The binder covers a patch of a GNAT family N-acetyltransferase where a helix runs into a loop bearing aromatic, aliphatic and charged side chains. It is an 82-residue minibinder that meets this surface with several strands and a loop of its own.

Target sequence: MNDTTRGDRAPEPVTDGIPAGYEVSTDPDRLDLALIHHWLSTDAYWALGRPRERQDRAVAGSLNFGLYEKDTAGGGPARQVGYARVVTDHTTFAWLCDVYIAPVARGKGLGTALVTHIRDHLAPCGLRRILLATGDAHEIYARVGFEPLADPGKWMALGFR

Starting binder: MSLEEKALEFFEEVAGLKASDVEVKVYDPSPMEDPDVVLAISIKVDDDTYYVVLGRDDGGKVRLELYKYENGQQVLVKTKIV

Predicted complex (target, then binder):
């Protein structure tokens, strides 16, 4: 999850915290599914080699955020430069995963901005917390307000092969 | 020979490329989603062509899996027990 740190415009584009020239959308029709699969299966440590069909099922069952770079010359379509996925019932639980920023878009604070946008998007739901796991991006998530689990011993997992 | 070296040799044999001529990134498999993965390597040949080698624990041996990515397609090319 969440290595390279690290989104409907009308009627309510959300640009607060998103740098000028970029936008986030949850519109599933804007997602470039093949691009997302390529990024995650070739460049994300948690998902290396993930099959396309498995990626597509995960997308179908999740709330997805695309990050788009607006056409700098004007007139062309926005290109997707980032992605994140949230598993949620919009009420009690959210799991943030698959946060990815394309290499050409890194170094611009977009990973932090994308995760901040997701936090703010989910805030009206009344969730007690958003969960994630990260191997190497703790500082980025800490800036957004994430903290290590206060009592990790309360969390249990059943592993499948 | 190390598992990493065996995996790169497998890539070279199957792909017909030298690891020294391509961009190789070796990943720590411990945080990966699949718990049986003990080796993970991503190989960029060019902007449109990648390979991934996964090594999975297989009863004391390792099953190497070579995936090719070309023009938006992912294909399992070959496996080998080492």
């Amino acid at each position: 999850m969440n290595d390279t740190t690290r989104g409907d415009r009308a009627p309510e584009p959300v640009t607060d915290g998103i740098p000028a020239g970029y936008e986030v959308s949850t519109d599933p029709d804007r997602l470039d599914l093949a691009l997302i699969h390529h990024w995650l299966s070739t460049d994300a440590y948690w998902a290396l080699g993930r099959p396309r069909e498995r990626q597509d099922r995960a997308v179908a069952g999740s709330l997805n955020f695309g990050l788009y770079e607006k056409d700098t010359a004007g007139g062309g379509p926005a290109r997707q430069v980032g992605y994140a996925r949230v598993v949620t019932d919009h009420t009690t639980f959210a799991w943030l995963c698959d946060v990815y920023i394309a290499p050409v878009a890194r170094g611009k604070g977009l990973g932090t901005a994308l995760v901040t946008h997701i936090r703010d998007h989910l805030a009206p739901c009344g969730l007690r917390r958003i969960l994630l796991a990260t191997g190497d991006a703790h500082e980025i998530y800490a800036r957004v307000g994430f903290e290590p689990l206060a009592d990790p011993g309360k969390w249990m997992a059943l592993g499948f092969r | 020979m190390s598992l990493e070296e065996k995996a790169l040799e497998f890539f070279e044999e199957v792909a017909g490329l030298k690891a020294s001529d391509v961009e190789v990134k070796v990943y720590d498999p411990s945080p990966m989603e699949d718990p049986d993965v003990v080796l993970a390597i991503s190989i960029k040949v060019d902007d449109d062509t990648y390979y991934v080698v996964l090594g999975r624990d297989d009863g004391g041996k390792v099953r190497l899996e070579l995936y090719k990515y070309e023009n938006g397609q992912q294909v399992l090319v070959k496996t080998k027990i080492v």

All structures and binding effects here are computed, and none of these binders has been made or assayed. Each candidate places one substitution in the parent sequence, meaning the best design so far, and is compared with it.

## Candidate 1: position 33

Changing binder glutamate 33 to glutamine leaves predicted affinity about the same. This loop residue gives up its contacts with target Trp46 and its salt bridge to Arg50, but hydrogen-bonds to the Leu48 backbone and no longer puts a negative charge near Asp98. These effects and nearby rearrangements may cancel, and the parent sequence stays.

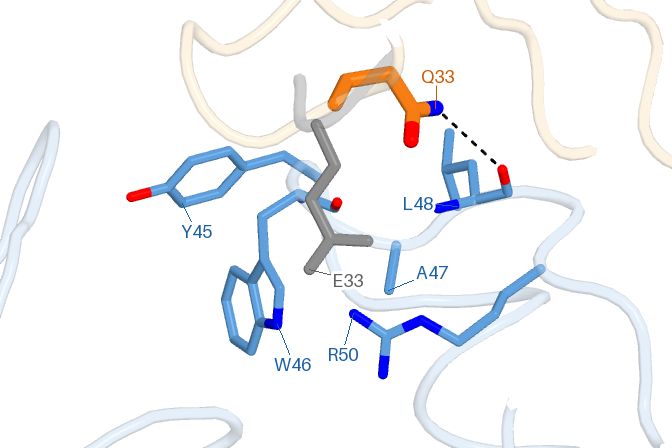
Glutamate 33 (gray) to glutamine (orange), with target Trp46, Leu48 and Arg50 in blue. Only one of the repeated predictions is pictured each time, with dashes for its possible hydrogen bonds; only those that persist from model to model count as bonds in the text.

## Candidate 2: position 42

With serine 42 changed to asparagine in the binder's second strand, computed binding goes down sharply. Serine hydrogen-bonds to the backbone of target Thr42 and rests against Leu48. The variant cannot be placed reliably, perhaps because the larger amide does not fit.

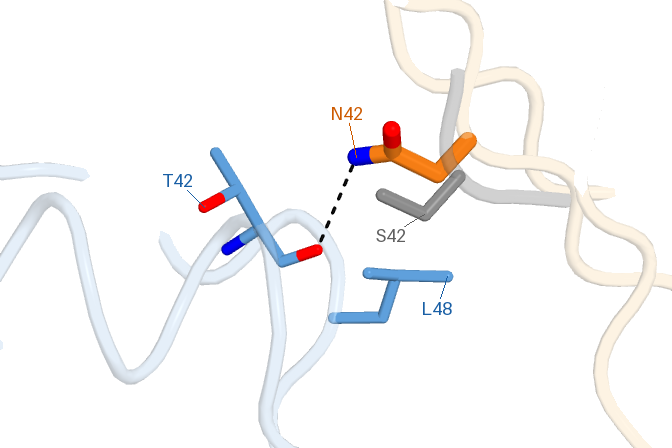
Serine 42 to asparagine, with target Thr42 and Leu48.

## Candidate 3: position 52

Valine 52 to glycine, in the binder's third strand, makes little difference to computed binding and is not kept. Its packing against target Thr42 and Leu48 disappears, but the binder shifts and its Lys25 forms a salt bridge with target Asp43, which may compensate.

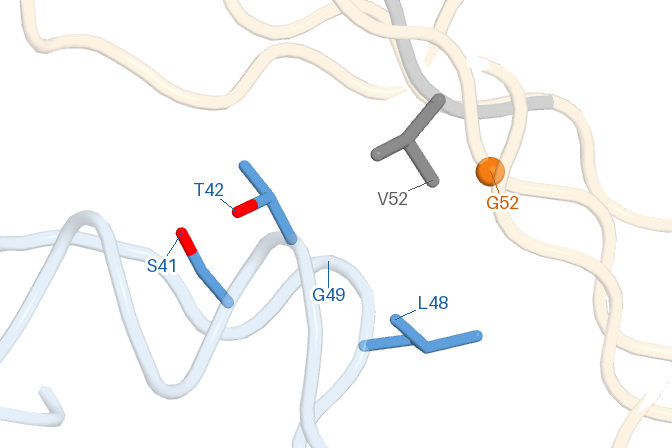
Valine 52 to glycine, with target Thr42 and Leu48.

## Candidate 4: position 74

Predicted affinity is much lower for glutamine 74 to aspartate. From the binder's fifth strand, glutamine touches target His37 and hydrogen-bonds to the backbone of Gly49, Arg50 and Arg52. Aspartate is shorter and its side chain cannot donate hydrogen bonds, a plausible reason why no dependable binding mode emerges.

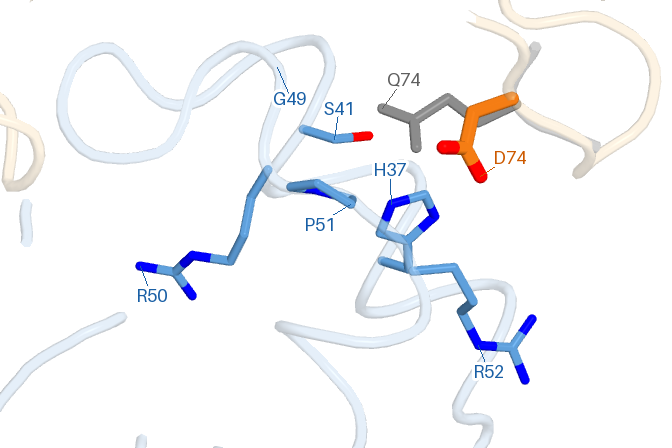
Glutamine 74 to aspartate, with target His37, Gly49, Arg50 and Arg52.

## Candidate 5: position 42

Binder serine 42 to leucine sends computed binding steeply down and leaves the complex uncertain. Leucine has no hydroxyl to bond with the backbone of target Thr42. Since polar and nonpolar replacements both fare badly, serine's small size probably matters too.

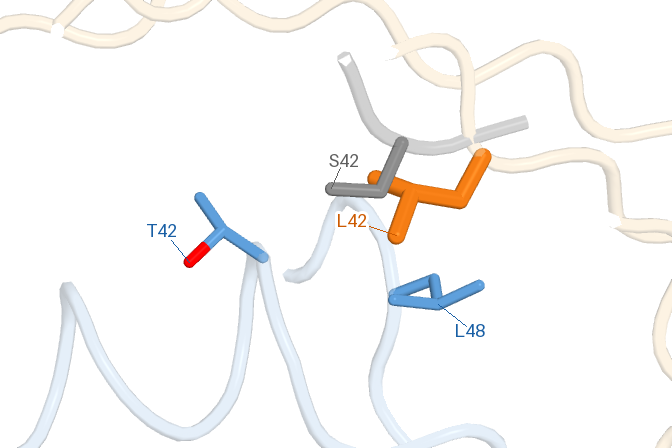
Serine 42 to leucine, with target Thr42 and Leu48.

## Candidate 6: position 35

Proline 35 to leucine, in the binder's loop, gives higher predicted affinity. Proline only grazes target Phe160, whereas leucine lies against Gly159 and Arg161 and makes a backbone hydrogen bond to the latter. Binder Asp34 also gains a salt bridge to target Arg54. A longer side chain and a freer backbone probably help the loop reach the target's C-terminal tail. Leu35 joins the parent sequence.

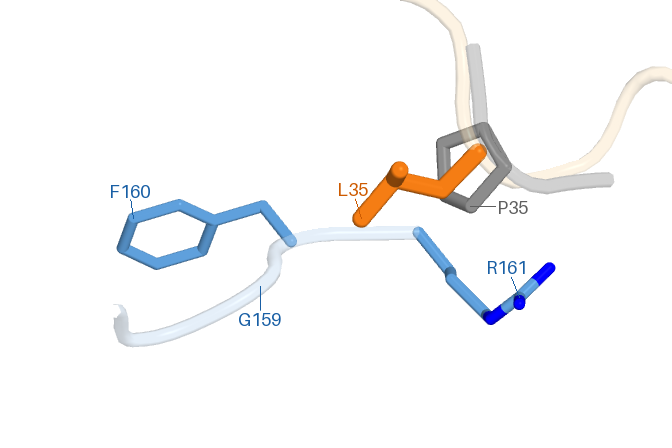
Proline 35 to leucine, with target Gly159, Phe160 and Arg161.

## Candidate 7: position 27

For tyrosine 27 to methionine, in the binder's first strand, predicted affinity is far lower. Both residues contact target Tyr45 and Leu48, and methionine adds Asp43, so the local contacts do not explain the drop. Losing the rigid ring may matter, as may the lost packing between binder Leu35 and target Arg161.

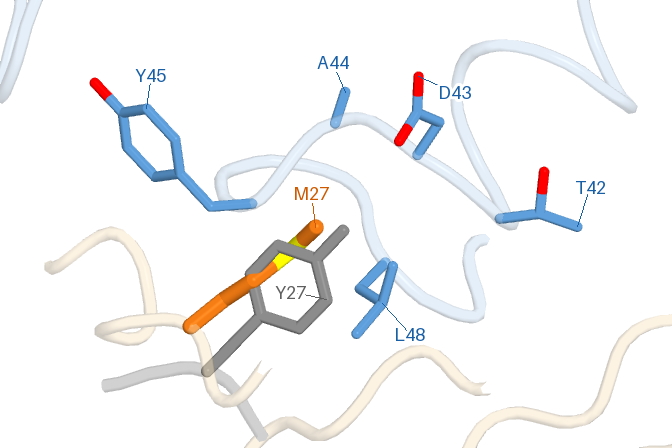
Tyrosine 27 to methionine, with target Asp43, Tyr45 and Leu48.

## Candidate 8: position 25

Computed binding goes down heavily on changing binder lysine 25 to glycine. Lysine has no persistent target contact in this parent, and the variant has no trustworthy placement, so contacts offer no explanation. Flexible glycine may destabilize the first strand.

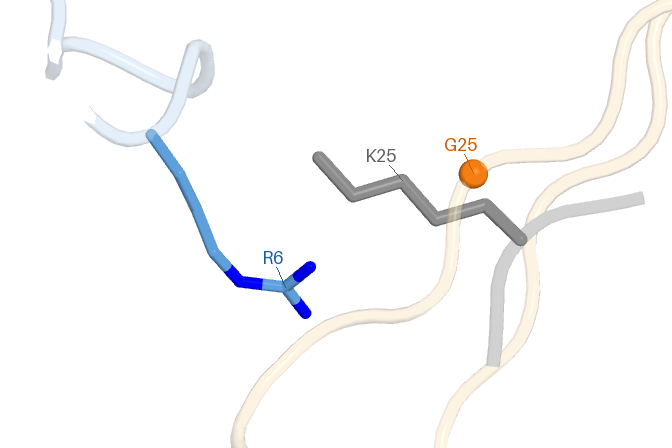
Lysine 25 to glycine, with target Arg6.

## Candidate 9: position 31

With proline 31 changed to phenylalanine in the binder's loop, computed binding goes up. The aromatic ring keeps the contact with target Tyr45 and also reaches Gly135. This broader packing apparently outweighs the loss of the salt bridge between binder Asp34 and target Arg54. Phe31 is carried forward.

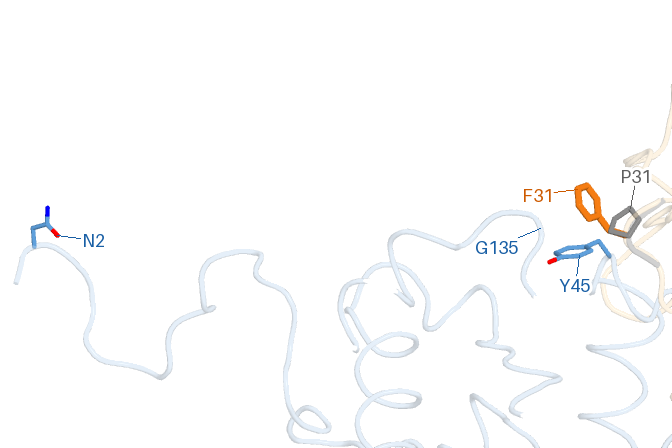
Proline 31 to phenylalanine, with target Tyr45 and Gly135.

## Candidate 10: position 40

Alanine 40 to leucine, in the binder's second strand, yields much lower predicted affinity. Alanine just brushes target Leu48, and with leucine there is no convincing model of the complex. The added bulk may crowd the interface or the binder's own fold.

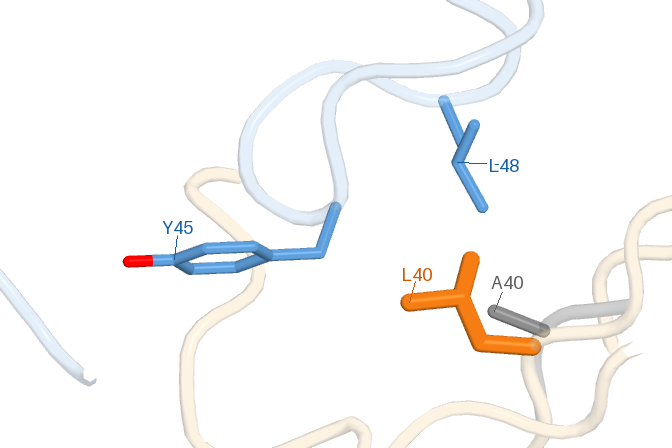
Alanine 40 to leucine, with target Tyr45 and Leu48.

## Candidate 11: position 33

Changing binder glutamate 33 to leucine brings computed binding far down. The backbone hydrogen bond with target Trp46 and the salt bridge to Arg50 vanish, and binder Leu35 loses contacts with the target's tail. Glutamine is tolerated in an earlier parent, suggesting that polarity matters more here than charge.

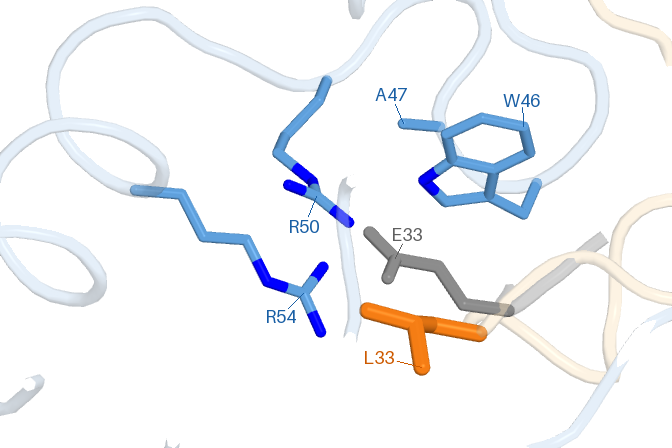
Glutamate 33 to leucine, with target Trp46 and Arg50.

## Candidate 12: position 36

Predicted affinity is far lower with aspartate 36 changed to glutamate in the binder's loop. Either residue only skims target Arg161. However, binder Leu35 loses its packing on target Gly159 and its hydrogen bond to Arg161, while binder Leu54 parts from target Leu48, so the cost may be indirect.

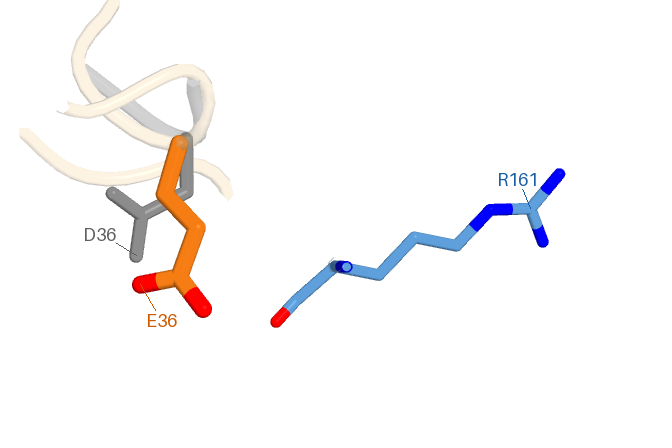
Aspartate 36 to glutamate, with target Arg161.

## Candidate 13: position 32

Methionine 32 to histidine, also in the binder's loop, makes predicted affinity higher. Methionine simply leans on target Leu48. Histidine keeps that contact, adds Trp46 and hydrogen-bonds to the Leu48 backbone, so a compact polar ring seems well suited here. Binder Glu33 also gains contact with target Ala47, and binder Asp34 again pairs with target Arg54. His32 enters the parent sequence.

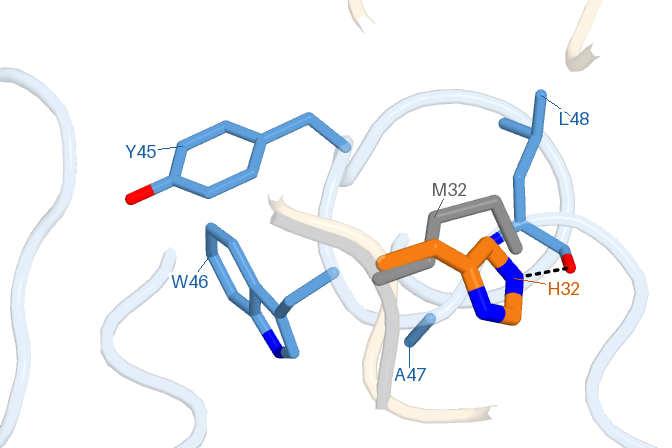
Methionine 32 to histidine, with target Trp46 and Leu48.

## Candidate 14: position 32

Taking binder histidine 32 to tryptophan drives computed binding sharply down. The larger ring touches target Trp46, Ala47 and Leu48 but lacks the backbone hydrogen bond, and binder Glu33 loses its packing on the first two. Extra bulk appears to be a poor trade for those interactions.

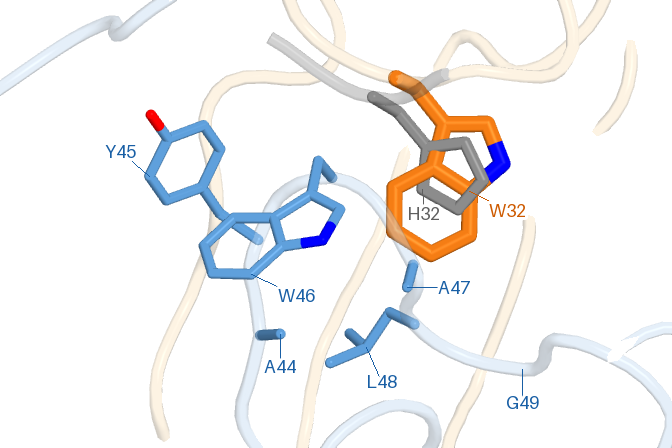
Histidine 32 to tryptophan, with target Trp46, Ala47 and Leu48.

## Candidate 15: position 36

Binder aspartate 36 to glutamate, now alongside His32, leaves computed binding roughly level and is not adopted. Contact with target Arg161 remains marginal. Binder Leu35 again loses its hydrogen bond but this time keeps its packing, perhaps because His32 steadies the loop. One substitution can thus fare differently in different parents.

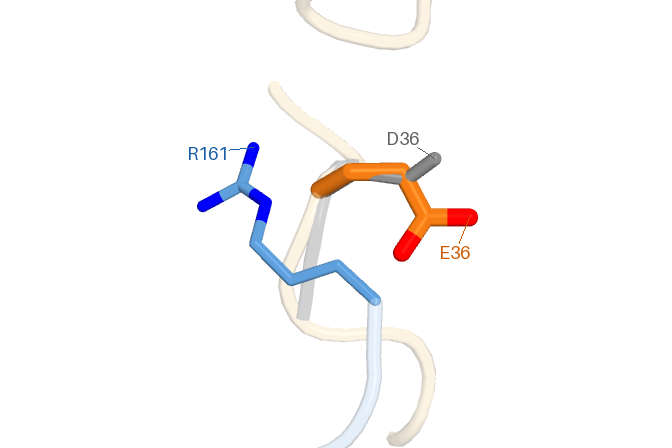
Aspartate 36 to glutamate, with target Arg161.

## Candidate 16: position 27

Predicted affinity holds about steady for binder tyrosine 27 to lysine. Lysine preserves the packing on target Tyr45 and Leu48, and engages Asp43 through a salt bridge and a hydrogen bond to its backbone. Binder Lys25 loses its own bridge to that aspartate, so one charge pair may merely replace another. Tyrosine stays.

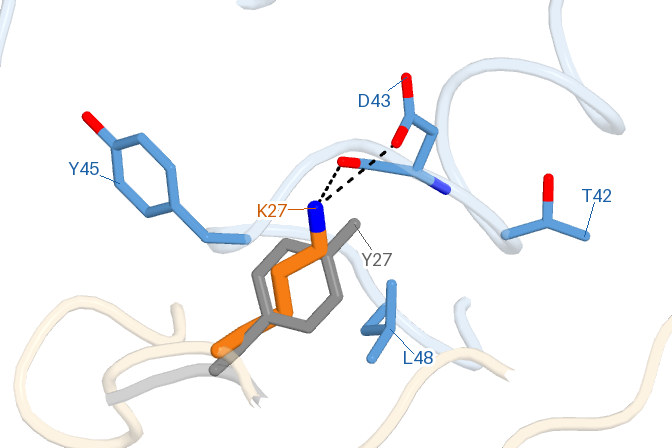
Tyrosine 27 to lysine, with target Asp43, Tyr45 and Leu48.

## Candidate 17: position 41

Isoleucine 41 to leucine, in the binder's second strand, leaves computed binding essentially unchanged and is not retained. Both side chains are hydrophobic and scarcely reach target Leu48, which probably explains the tolerance.

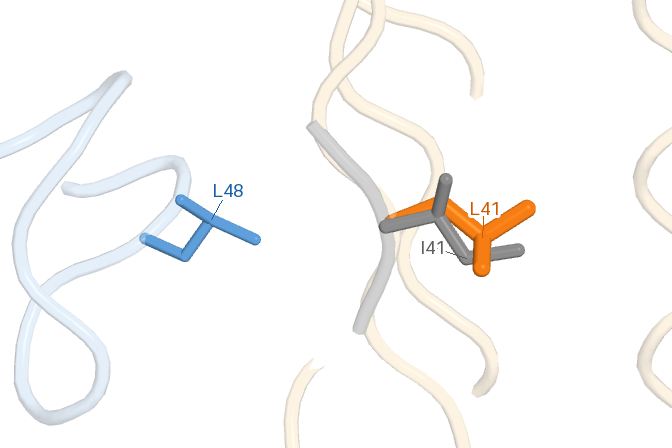
Isoleucine 41 to leucine, with target Leu48.

## The resulting design

The best design is candidate 13, which combines proline 31 to phenylalanine, methionine 32 to histidine and proline 35 to leucine. Its predicted affinity is much higher than that of the starting binder, and its interface is modelled with confidence.

Final binder: MSLEEKALEFFEEVAGLKASDVEVKVYDPSFHEDLDVVLAISIKVDDDTYYVVLGRDDGGKVRLELYKYENGQQVLVKTKIV

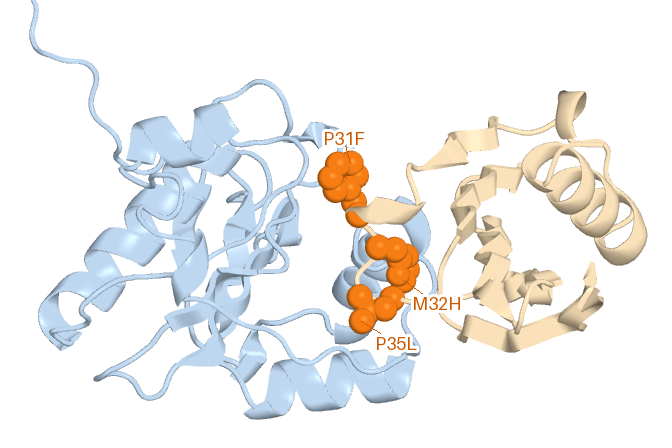
The final complex, with the target pale blue, the binder pale orange and the substituted side chains as orange spheres.

The predictions favor a binder loop that combines packing with hydrogen bonds: an aromatic ring at position 31 against target Tyr45 and Gly135, histidine at 32 for the target's Leu48 backbone, a polar residue at 33, and leucine at 35 against the target's tail.

On the binder's strands, they favor a small serine at 42 and a long, hydrogen-donating glutamine at 74, both bonding to the target's backbone, and accept tyrosine or lysine at 27 near target Asp43. Binder Tyr50 and Tyr69 cover the target helix, although no candidate probes their importance.

The predictions argue against extra bulk at binder positions 40 and 42, tryptophan at 32, leucine at 33, methionine at 27, glycine at 25 and aspartate at 74. Glutamate at 36 is neutral at best, so even a conservative substitution is best judged in the parent sequence that will carry it.